# Changes to an antibody Fv directed at Bacillus aspartate phosphatase H

The binder covers a patch of Bacillus response regulator aspartate phosphatase H where an acidic loop links two helices bearing hydrophobic side chains. All structures and effects on binding described here are estimates from computation, not measurements.

Target, possibly a single domain: MEKVLSSHVGLKINEWYYHIQRFNVPDAEAYKEEIKSMLDHMEENQDLLLYFSLMEFRHKLMLDYLNPLENGKERANFKELAMKIKRDQEKLTGLLVLLQFFLRHV

Starting Fv: VH: EVQLVESGGGLVQPGGSLRLSCAASGFDIRYRKIHWVRQAPGKGLEWVASISVSIERIYYADSVKGRFTISADTSKNTAYLQMNSLRAEDTAVYYCARVMDGNSGSNGMYLDYWGQGTLVTVSS VL: DIQMTQSPSSLSASVGDRVTITCRASQSISSGVAWYQQKPGKAPKLLIYSDSILQSGVPSRFSGSRSGTDFTLTISSLQPEDFATYYCQQFDGSTRSLTFGQGTKVEIK

The predicted pose of the binder on its target:
Amino acid sequence: MEKVLSSHVGLKINEWYYHIQRFNVPDAEAYKEEIKSMLDHMEENQDLLLYFSLMEFRHKLMLDYLNPLENGKERANFKELAMKIKRDQEKLTGLLVLLQFFLRHV
Amino acid sequence: EVQLVESGGGLVQPGGSLRLSCAASGFDIRYRKIHWVRQAPGKGLEWVASISVSIERIYYADSVKGRFTISADTSKNTAYLQMNSLRAEDTAVYYCARVMDGNSGSNGMYLDYWGQGTLVTVSS
Amino acid sequence: DIQMTQSPSSLSASVGDRVTITCRASQSISSGVAWYQQKPGKAPKLLIYSDSILQSGVPSRFSGSRSGTDFTLTISSLQPEDFATYYCQQFDGSTRSLTFGQGTKVEIK
Repeated sequence: MEKVLSSHVGLKINEWYYHIQRFNVPDAEAYKEEIKSMLDHMEENQDLLLYFSLMEFRHKLMLDYLNPLENGKERANFKELAMKIKRDQEKLTGLLVLLQFFLRHV
Repeated sequence: EVQLVESGGGLVQPGGSLRLSCAASGFDIRYRKIHWVRQAPGKGLEWVASISVSIERIYYADSVKGRFTISADTSKNTAYLQMNSLRAEDTAVYYCARVMDGNSGSNGMYLDYWGQGTLVTVSS
Repeated sequence: DIQMTQSPSSLSASVGDRVTITCRASQSISSGVAWYQQKPGKAPKLLIYSDSILQSGVPSRFSGSRSGTDFTLTISSLQPEDFATYYCQQFDGSTRSLTFGQGTKVEIK
């Protein structure tokens, strides 16, 4: 089974963000599922799991923007989750990795 | 500072049910895989199940598929093992363990921290 | 299904002895093998991962190696605290499952 490189996954998460920013829901959903599969086939990487979780939160915000009435209840849960993820960021290089990957694709 | 504490073990009759808890501290279970491993009295280690919360991936040993369900509550930083249709051969100490963060390049699955275990006895 | 056959099942040794424990995989495995130490009434403790890398805090008298489908754990000079049961463990990437060897009990002679 071919080894999945962490840098390749990081680039895929950046491509996912590109589609989120454009509200391209079909491609954003496809990238999310592909990235989950890649993460399942690589050695444990806490920083990438944090980066994935941050991007999943942005994906849910995109969906909430597009259909706010159905997602109103989830918005409260997202605030709690976002606060927990933000508190964990200092232990991980996620923000720096996100900025570095983002700059490479702009 | 990393700790895993199992609870919920006890005596149960065959066909019964029991739910084990694995309370984690010192890390967030959203970002680390958790495994359940059991050890029958006087016997070796047997893998039972795993969960990756963030990517929603769950795997079971064949011996427990359809009877056991692994889950997690991230708000409590706790993993669970729901055990149904229990059999005498399920009698064991049940450990939960955390997967080591990758830095080896070998694509392995290594368990760097273990709880102290909780005893489940299935007996008439 | 990948099986890990561990040998010997038990051994008796004296402090200072060189001890070698072997695991044999039933087929080729691409992932690294881990070794765990377990003392009576305690949880297992990770000693070695990725075939040969020592976990932090593990004494240098422990070493691991791979040759084909054979994996070895060696204790170069046995100490009193090393009397325990040792397990090898592999990860099967196709089934996403873990398999442990049957264990090797190292006892005081």

Numbering is sequential along each chain. Initially, heavy-chain CDR-H1 and CDR-H2 lie against the helices, CDR-H3 follows the loop at target E43 and E44, and light-chain R96 reaches target D40. Each design is built on and compared with the reference, the best design so far.

## 1. Heavy-chain R57Q + G105A

R57Q + G105A is predicted to be strongly damaging, and no reliable complex emerges. In the reference, heavy-chain R57 forms a salt bridge with target D40, and the G105 backbone hydrogen-bonds to target E43. Glutamine removes the charge and alanine restricts the backbone; either could be responsible.

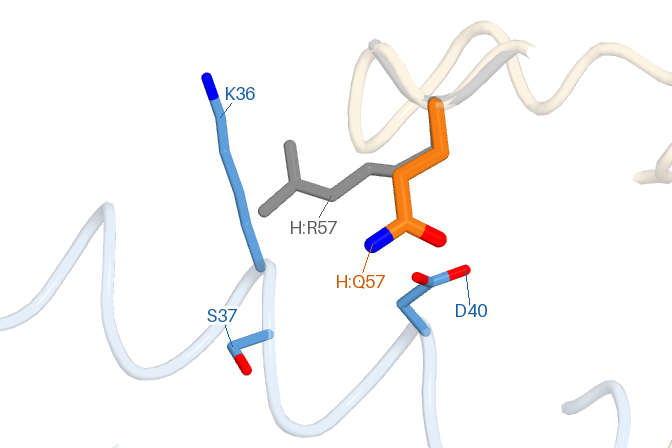
Heavy-chain R57Q overlaid on the reference pose near target K36, S37 and D40, with the old side chain gray, the new one orange and target residues blue. In every panel, a dashed line is a polar contact in that particular model; the text follows the consensus of the predictions, so the two can differ.

## 2. Heavy-chain G102E

G102E gives a much poorer predicted binder, with no dependable pose. Heavy-chain G102 makes a backbone-to-backbone hydrogen bond with target E44. Glutamate may disturb this close approach, and it brings negative charge to an already acidic loop.

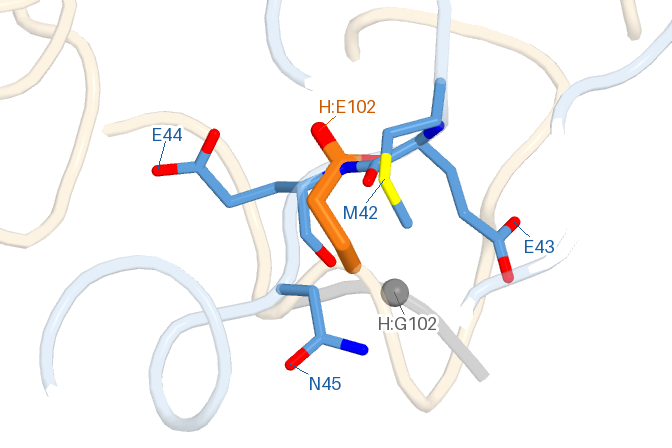
Heavy-chain G102E overlaid on the reference pose beside target M42, E43, E44 and N45.

## 3. Heavy-chain V99R

V99R is predicted to be severely damaging and leaves the binding mode uncertain. Heavy-chain V99 rests against target E44. Arginine offers a complementary charge but may be too long for this space.

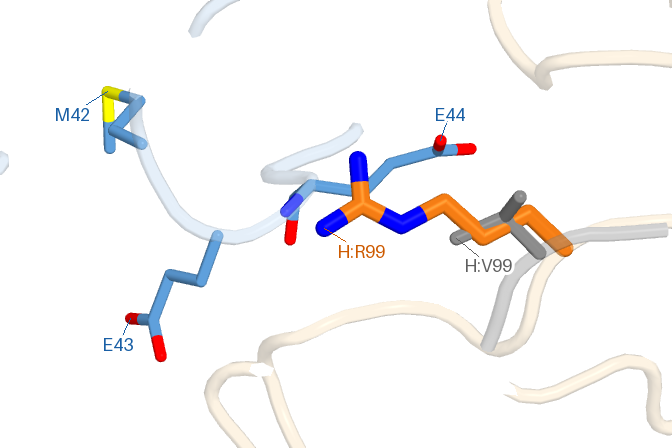
Heavy-chain V99R with target M42, E43 and E44.

## 4. Heavy-chain Y31H + R57Y, light-chain G93N

Y31H + R57Y + G93N is a far poorer predicted binder and cannot be placed reliably. Heavy-chain Y31 covers target Q46, L49, L50 and D88, whereas light-chain G93 only grazes target M1. Histidine offers less hydrophobic surface, and Y57 cannot form the salt bridge to target D40, but these effects are not separated.

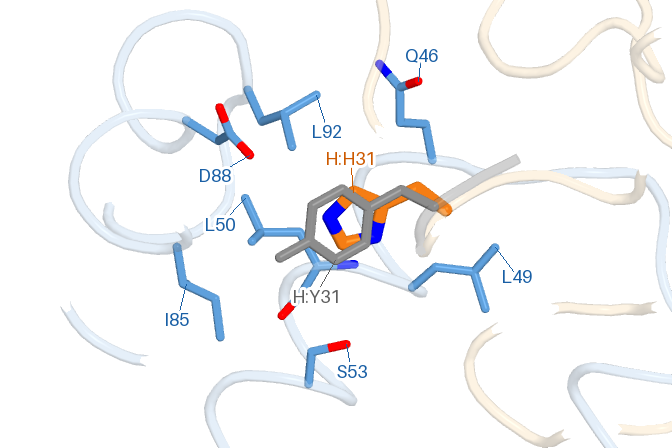
Heavy-chain Y31H overlaid on the reference pose near target Q46, L49, L50 and D88.

## 5. Heavy-chain S54V

S54V is predicted to be advantageous and becomes the reference. Heavy-chain position 54 trades a hydrogen bond to target S53 for packing against target L49 and F52. Covering these hydrophobic residues apparently outweighs that bond and losses elsewhere, including the one from heavy-chain G105 to target E43.

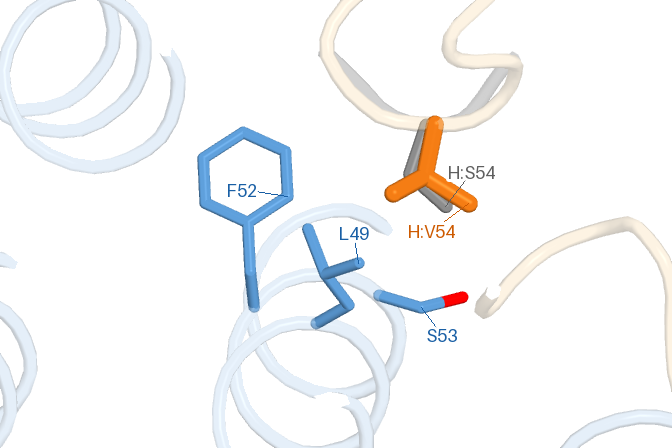
Heavy-chain S54V with target L49, F52 and S53.

## 6. Heavy-chain Y31R + R57A + S104Q

Y31R + R57A + S104Q is a poorer predicted binder. Heavy-chain R31 still meets target Q46 and L50, but lacks the tyrosine's contacts with L49, S53 and D88. Heavy-chain A57 gives up the salt bridge to target D40, while position 104 remains marginal to target E43. The losses at 31 and 57 are both plausible causes.

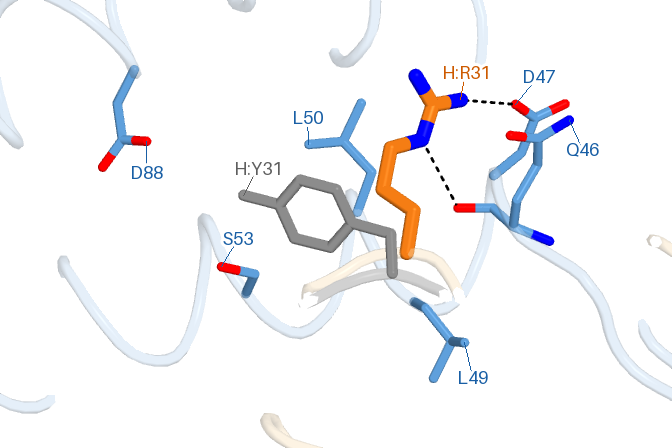
Heavy-chain Y31R with target Q46, L49, L50, S53 and D88.

## 7. Heavy-chain I55Y + R57Y + G102L

I55Y + R57Y + G102L is predicted to be highly damaging, yielding no credible pose. Heavy-chain I55 nestles among target K36, L39, D40 and F52, where tyrosine may not fit. The design also removes the charge at 57 and the glycine at 102, so no single cause can be assigned.

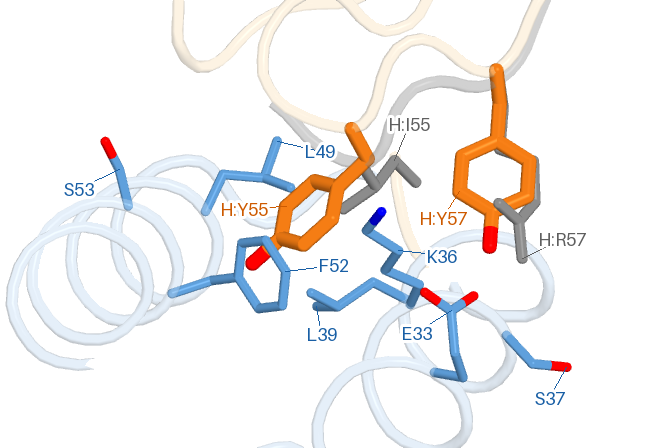
Heavy-chain I55Y + R57Y overlaid on the reference pose near target K36, S37, L39 and F52.

## 8. Heavy-chain R32L

R32L makes a much poorer predicted binder. Heavy-chain R32 lies against target E44 and hydrogen-bonds to Q46. Leucine touches both but cannot make that bond, and a new bond from heavy-chain D101 to target Q46 does not compensate. Losing positive charge near the acidic loop probably also matters.

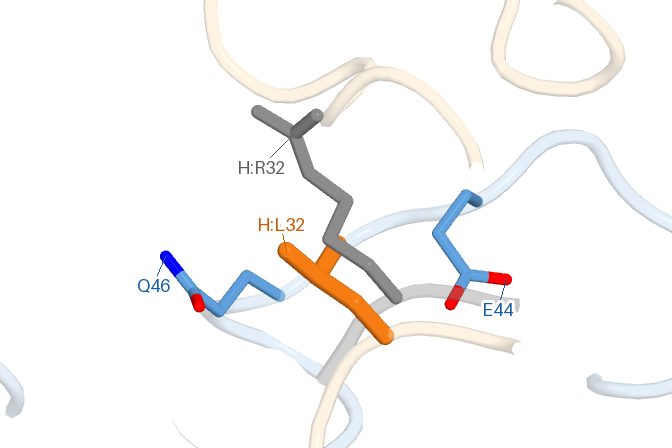
Heavy-chain R32L with target E44 and Q46.

## 9. Heavy-chain G102I

G102I is predicted to be strongly damaging. Heavy-chain I102 retains the backbone bond to target E44 and adds packing against E43, so the contacts do not explain the result. The CDR-H3 loop may need a conformation that glycine adopts more easily.

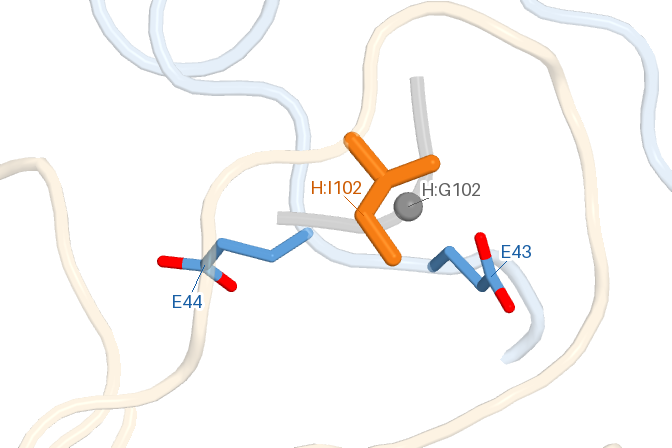
Heavy-chain G102I with target E43 and E44.

## 10. Heavy-chain G102F

G102F is a poorer predicted binder, though by less than G102I. The backbone bond to target E44 survives, and heavy-chain R32 gains a salt bridge to that residue. Since the larger phenylalanine costs less than isoleucine, backbone geometry seems a likelier explanation than bulk alone.

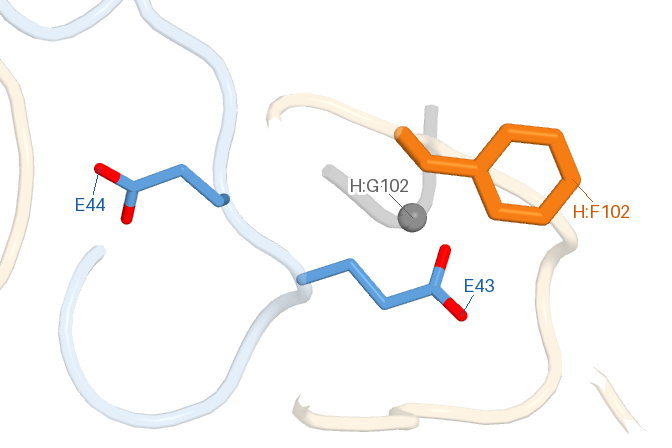
Heavy-chain G102F with target E43 and E44.

## 11. Heavy-chain R30Y + D101E

R30Y + D101E is a better predicted binder, and both changes are carried forward. Heavy-chain R30 pairs with target D88 but sits near the like charge of K84; tyrosine drops both interactions and packs against target L81 and K84. Heavy-chain E101 stays against target Q46 but loses the bond to its backbone. Elsewhere, heavy-chain R32 gains a salt bridge to target E44, and the N103 backbone bonds to target E43. Relieved repulsion may help, though neither change is tested alone.

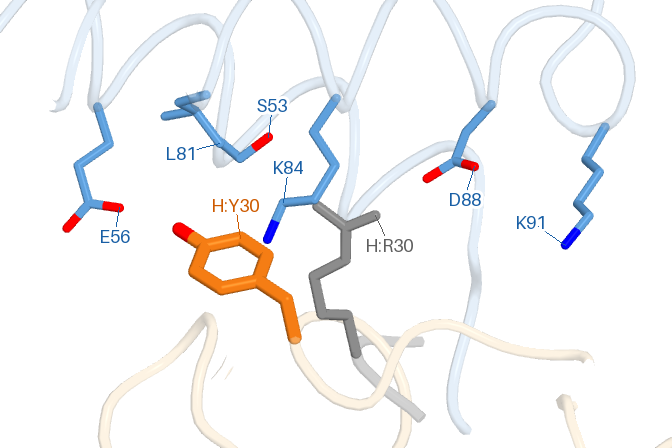
Heavy-chain R30Y with target E56, L81, K84 and D88.

## 12. Heavy-chain S104Y

S104Y is predicted to be damaging. Heavy-chain S104 only brushes target K3 and E43. Y104 gains a bond to target E43, but through its backbone, and heavy-chain Y30 loses contact with target L81. The ring appears to add little, and the cause of the decline is unclear.

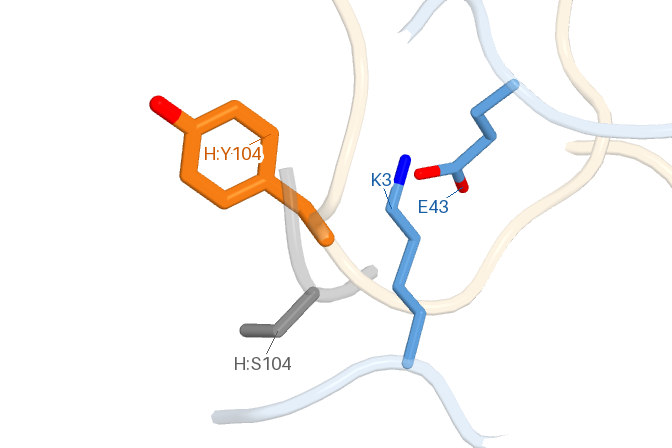
Heavy-chain S104Y with target K3 and E43.

## 13. Heavy-chain Y31L + K33R + S106D

Y31L + K33R + S106D is predicted to be advantageous and supplies the new reference. Heavy-chain L31 preserves the packing on target L49 and L50, and D106 keeps the backbone bond to target E43. Heavy-chain R33 retains lysine's interactions with target D40 and E44, adding a salt bridge to E44 and a bond to the L39 backbone. Arginine's broad hydrogen-bonding head plausibly suits this site, but its contribution is not isolated.

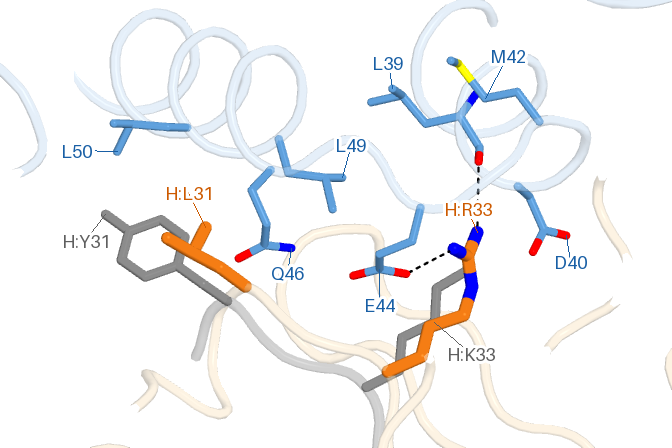
Heavy-chain Y31L + K33R with target L39, D40, E44, Q46, L49 and L50.

## 14. Heavy-chain D28Y + L31I + R33H

D28Y + L31I + R33H is a far poorer predicted binder, without a trustworthy pose. Heavy-chain D28Y removes a like charge near target D88, which might be expected to help. However, I31 alters the shape presented to target L49 and L50, and H33 is shorter than arginine and mostly neutral. Any of the changes could contribute.

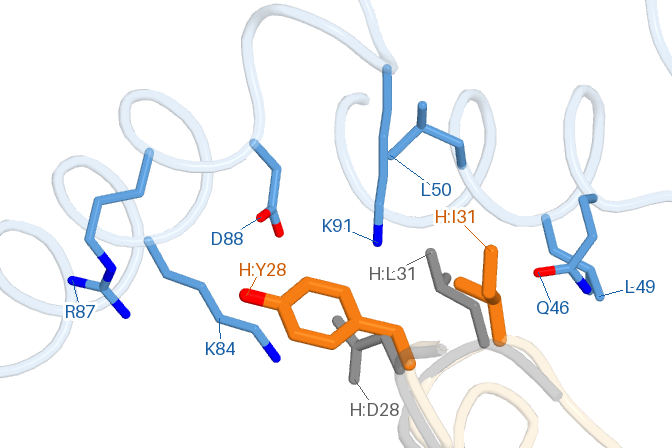
Heavy-chain L31I + D28Y overlaid on the reference pose near target L49, L50, K84 and D88.

## 15. Heavy-chain N103F

N103F is predicted to be severely damaging. The backbone of heavy-chain N103 bonds to target E43, whereas phenylalanine scarcely reaches it. Heavy-chain G105 also loses its bonds to target K3 and E43, suggesting that CDR-H3 shifts despite gaining contact between V99 and target E44.

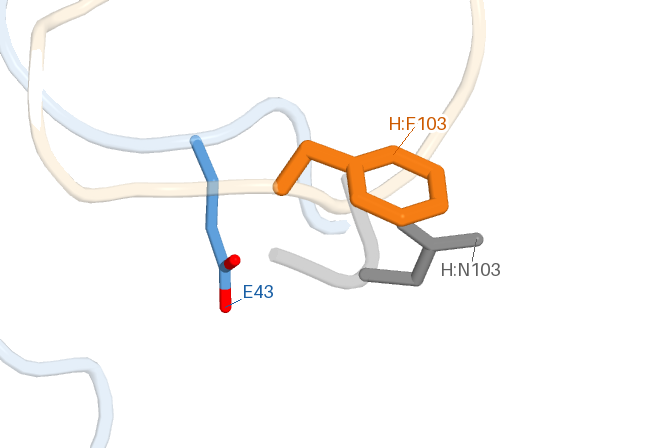
Heavy-chain N103F beside target E43, with the reference binder overlaid on the new pose.

## 16. Heavy-chain S52H

S52H gives a better predicted binder and is retained. Heavy-chain S52 has no consistent target contact, while histidine reaches target L49, probably filling unused space. Heavy-chain R33 rearranges too, exchanging its D40 salt bridge and its backbone bond to E44 for bonds to the backbone of target D40 and M42.

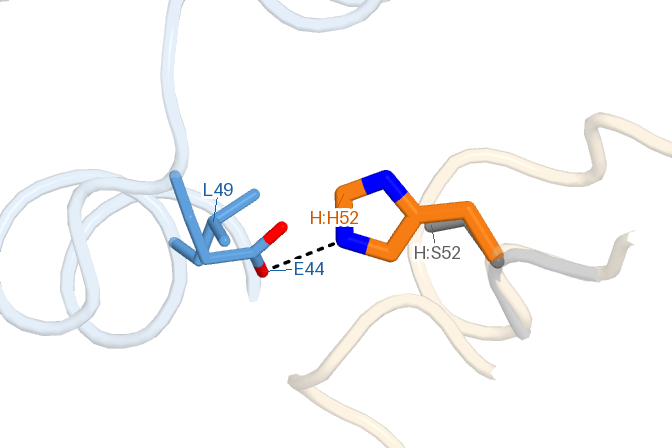
Heavy-chain S52H with target E44 and L49.

## 17. Heavy-chain R33H

R33H is predicted to be strongly damaging, and no convincing complex forms. Heavy-chain R33 bonds to the backbone of target L39, D40 and M42 and pairs with E44. Histidine probably lacks the necessary reach and charge, which could also account for design 14.

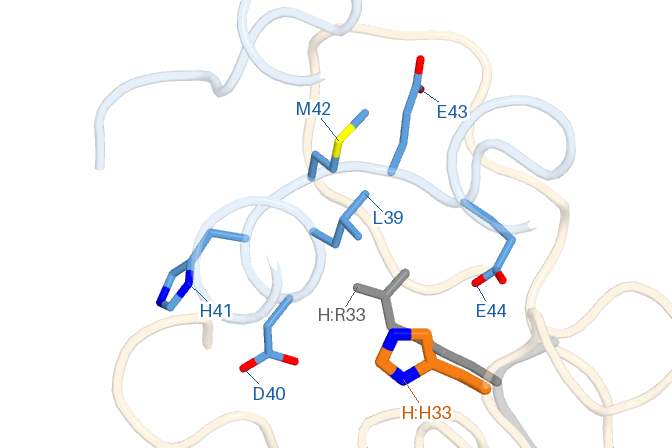
Heavy-chain R33H overlaid on the reference pose near target L39, D40, M42 and E44.

## Final design and interface preferences

Design 16 is the best overall and a far better predicted binder than the start. It carries heavy-chain R30Y + Y31L + K33R + S52H + S54V + D101E + S106D.

Final Fv: VH: EVQLVESGGGLVQPGGSLRLSCAASGFDIYLRRIHWVRQAPGKGLEWVASIHVVIERIYYADSVKGRFTISADTSKNTAYLQMNSLRAEDTAVYYCARVMEGNSGDNGMYLDYWGQGTLVTVSS VL: DIQMTQSPSSLSASVGDRVTITCRASQSISSGVAWYQQKPGKAPKLLIYSDSILQSGVPSRFSGSRSGTDFTLTISSLQPEDFATYYCQQFDGSTRSLTFGQGTKVEIK

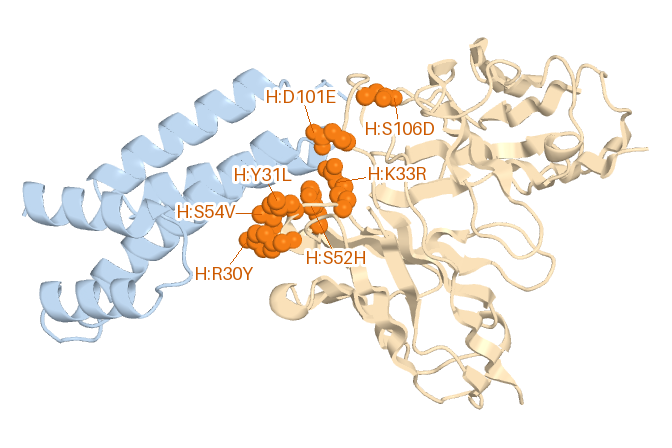
The final complex, with the target pale blue, the binder pale orange and side chains that differ from the start as orange spheres.

The predictions favor positive charge facing target D40 and E44, supplied by heavy-chain R32, R33 and R57 and light-chain R96. Support is clearest at 32 and 33, since 57 is only replaced alongside other changes.

On the helices, they favor moderately sized side chains that pack against target L39, L49, L50 and F52: heavy-chain L31, H52, V54 and I55. Heavy-chain Y30 ends up hydrogen-bonded to target E56, although its own benefit is unresolved.

Target E43 and E44 are held largely through the CDR-H3 backbone, where the predictions favor heavy-chain G102 and the small polar N103 and S104. They argue against enlarging these residues, placing arginine at heavy-chain 99, or stripping positive charge from the side of the binder that faces the acidic loop.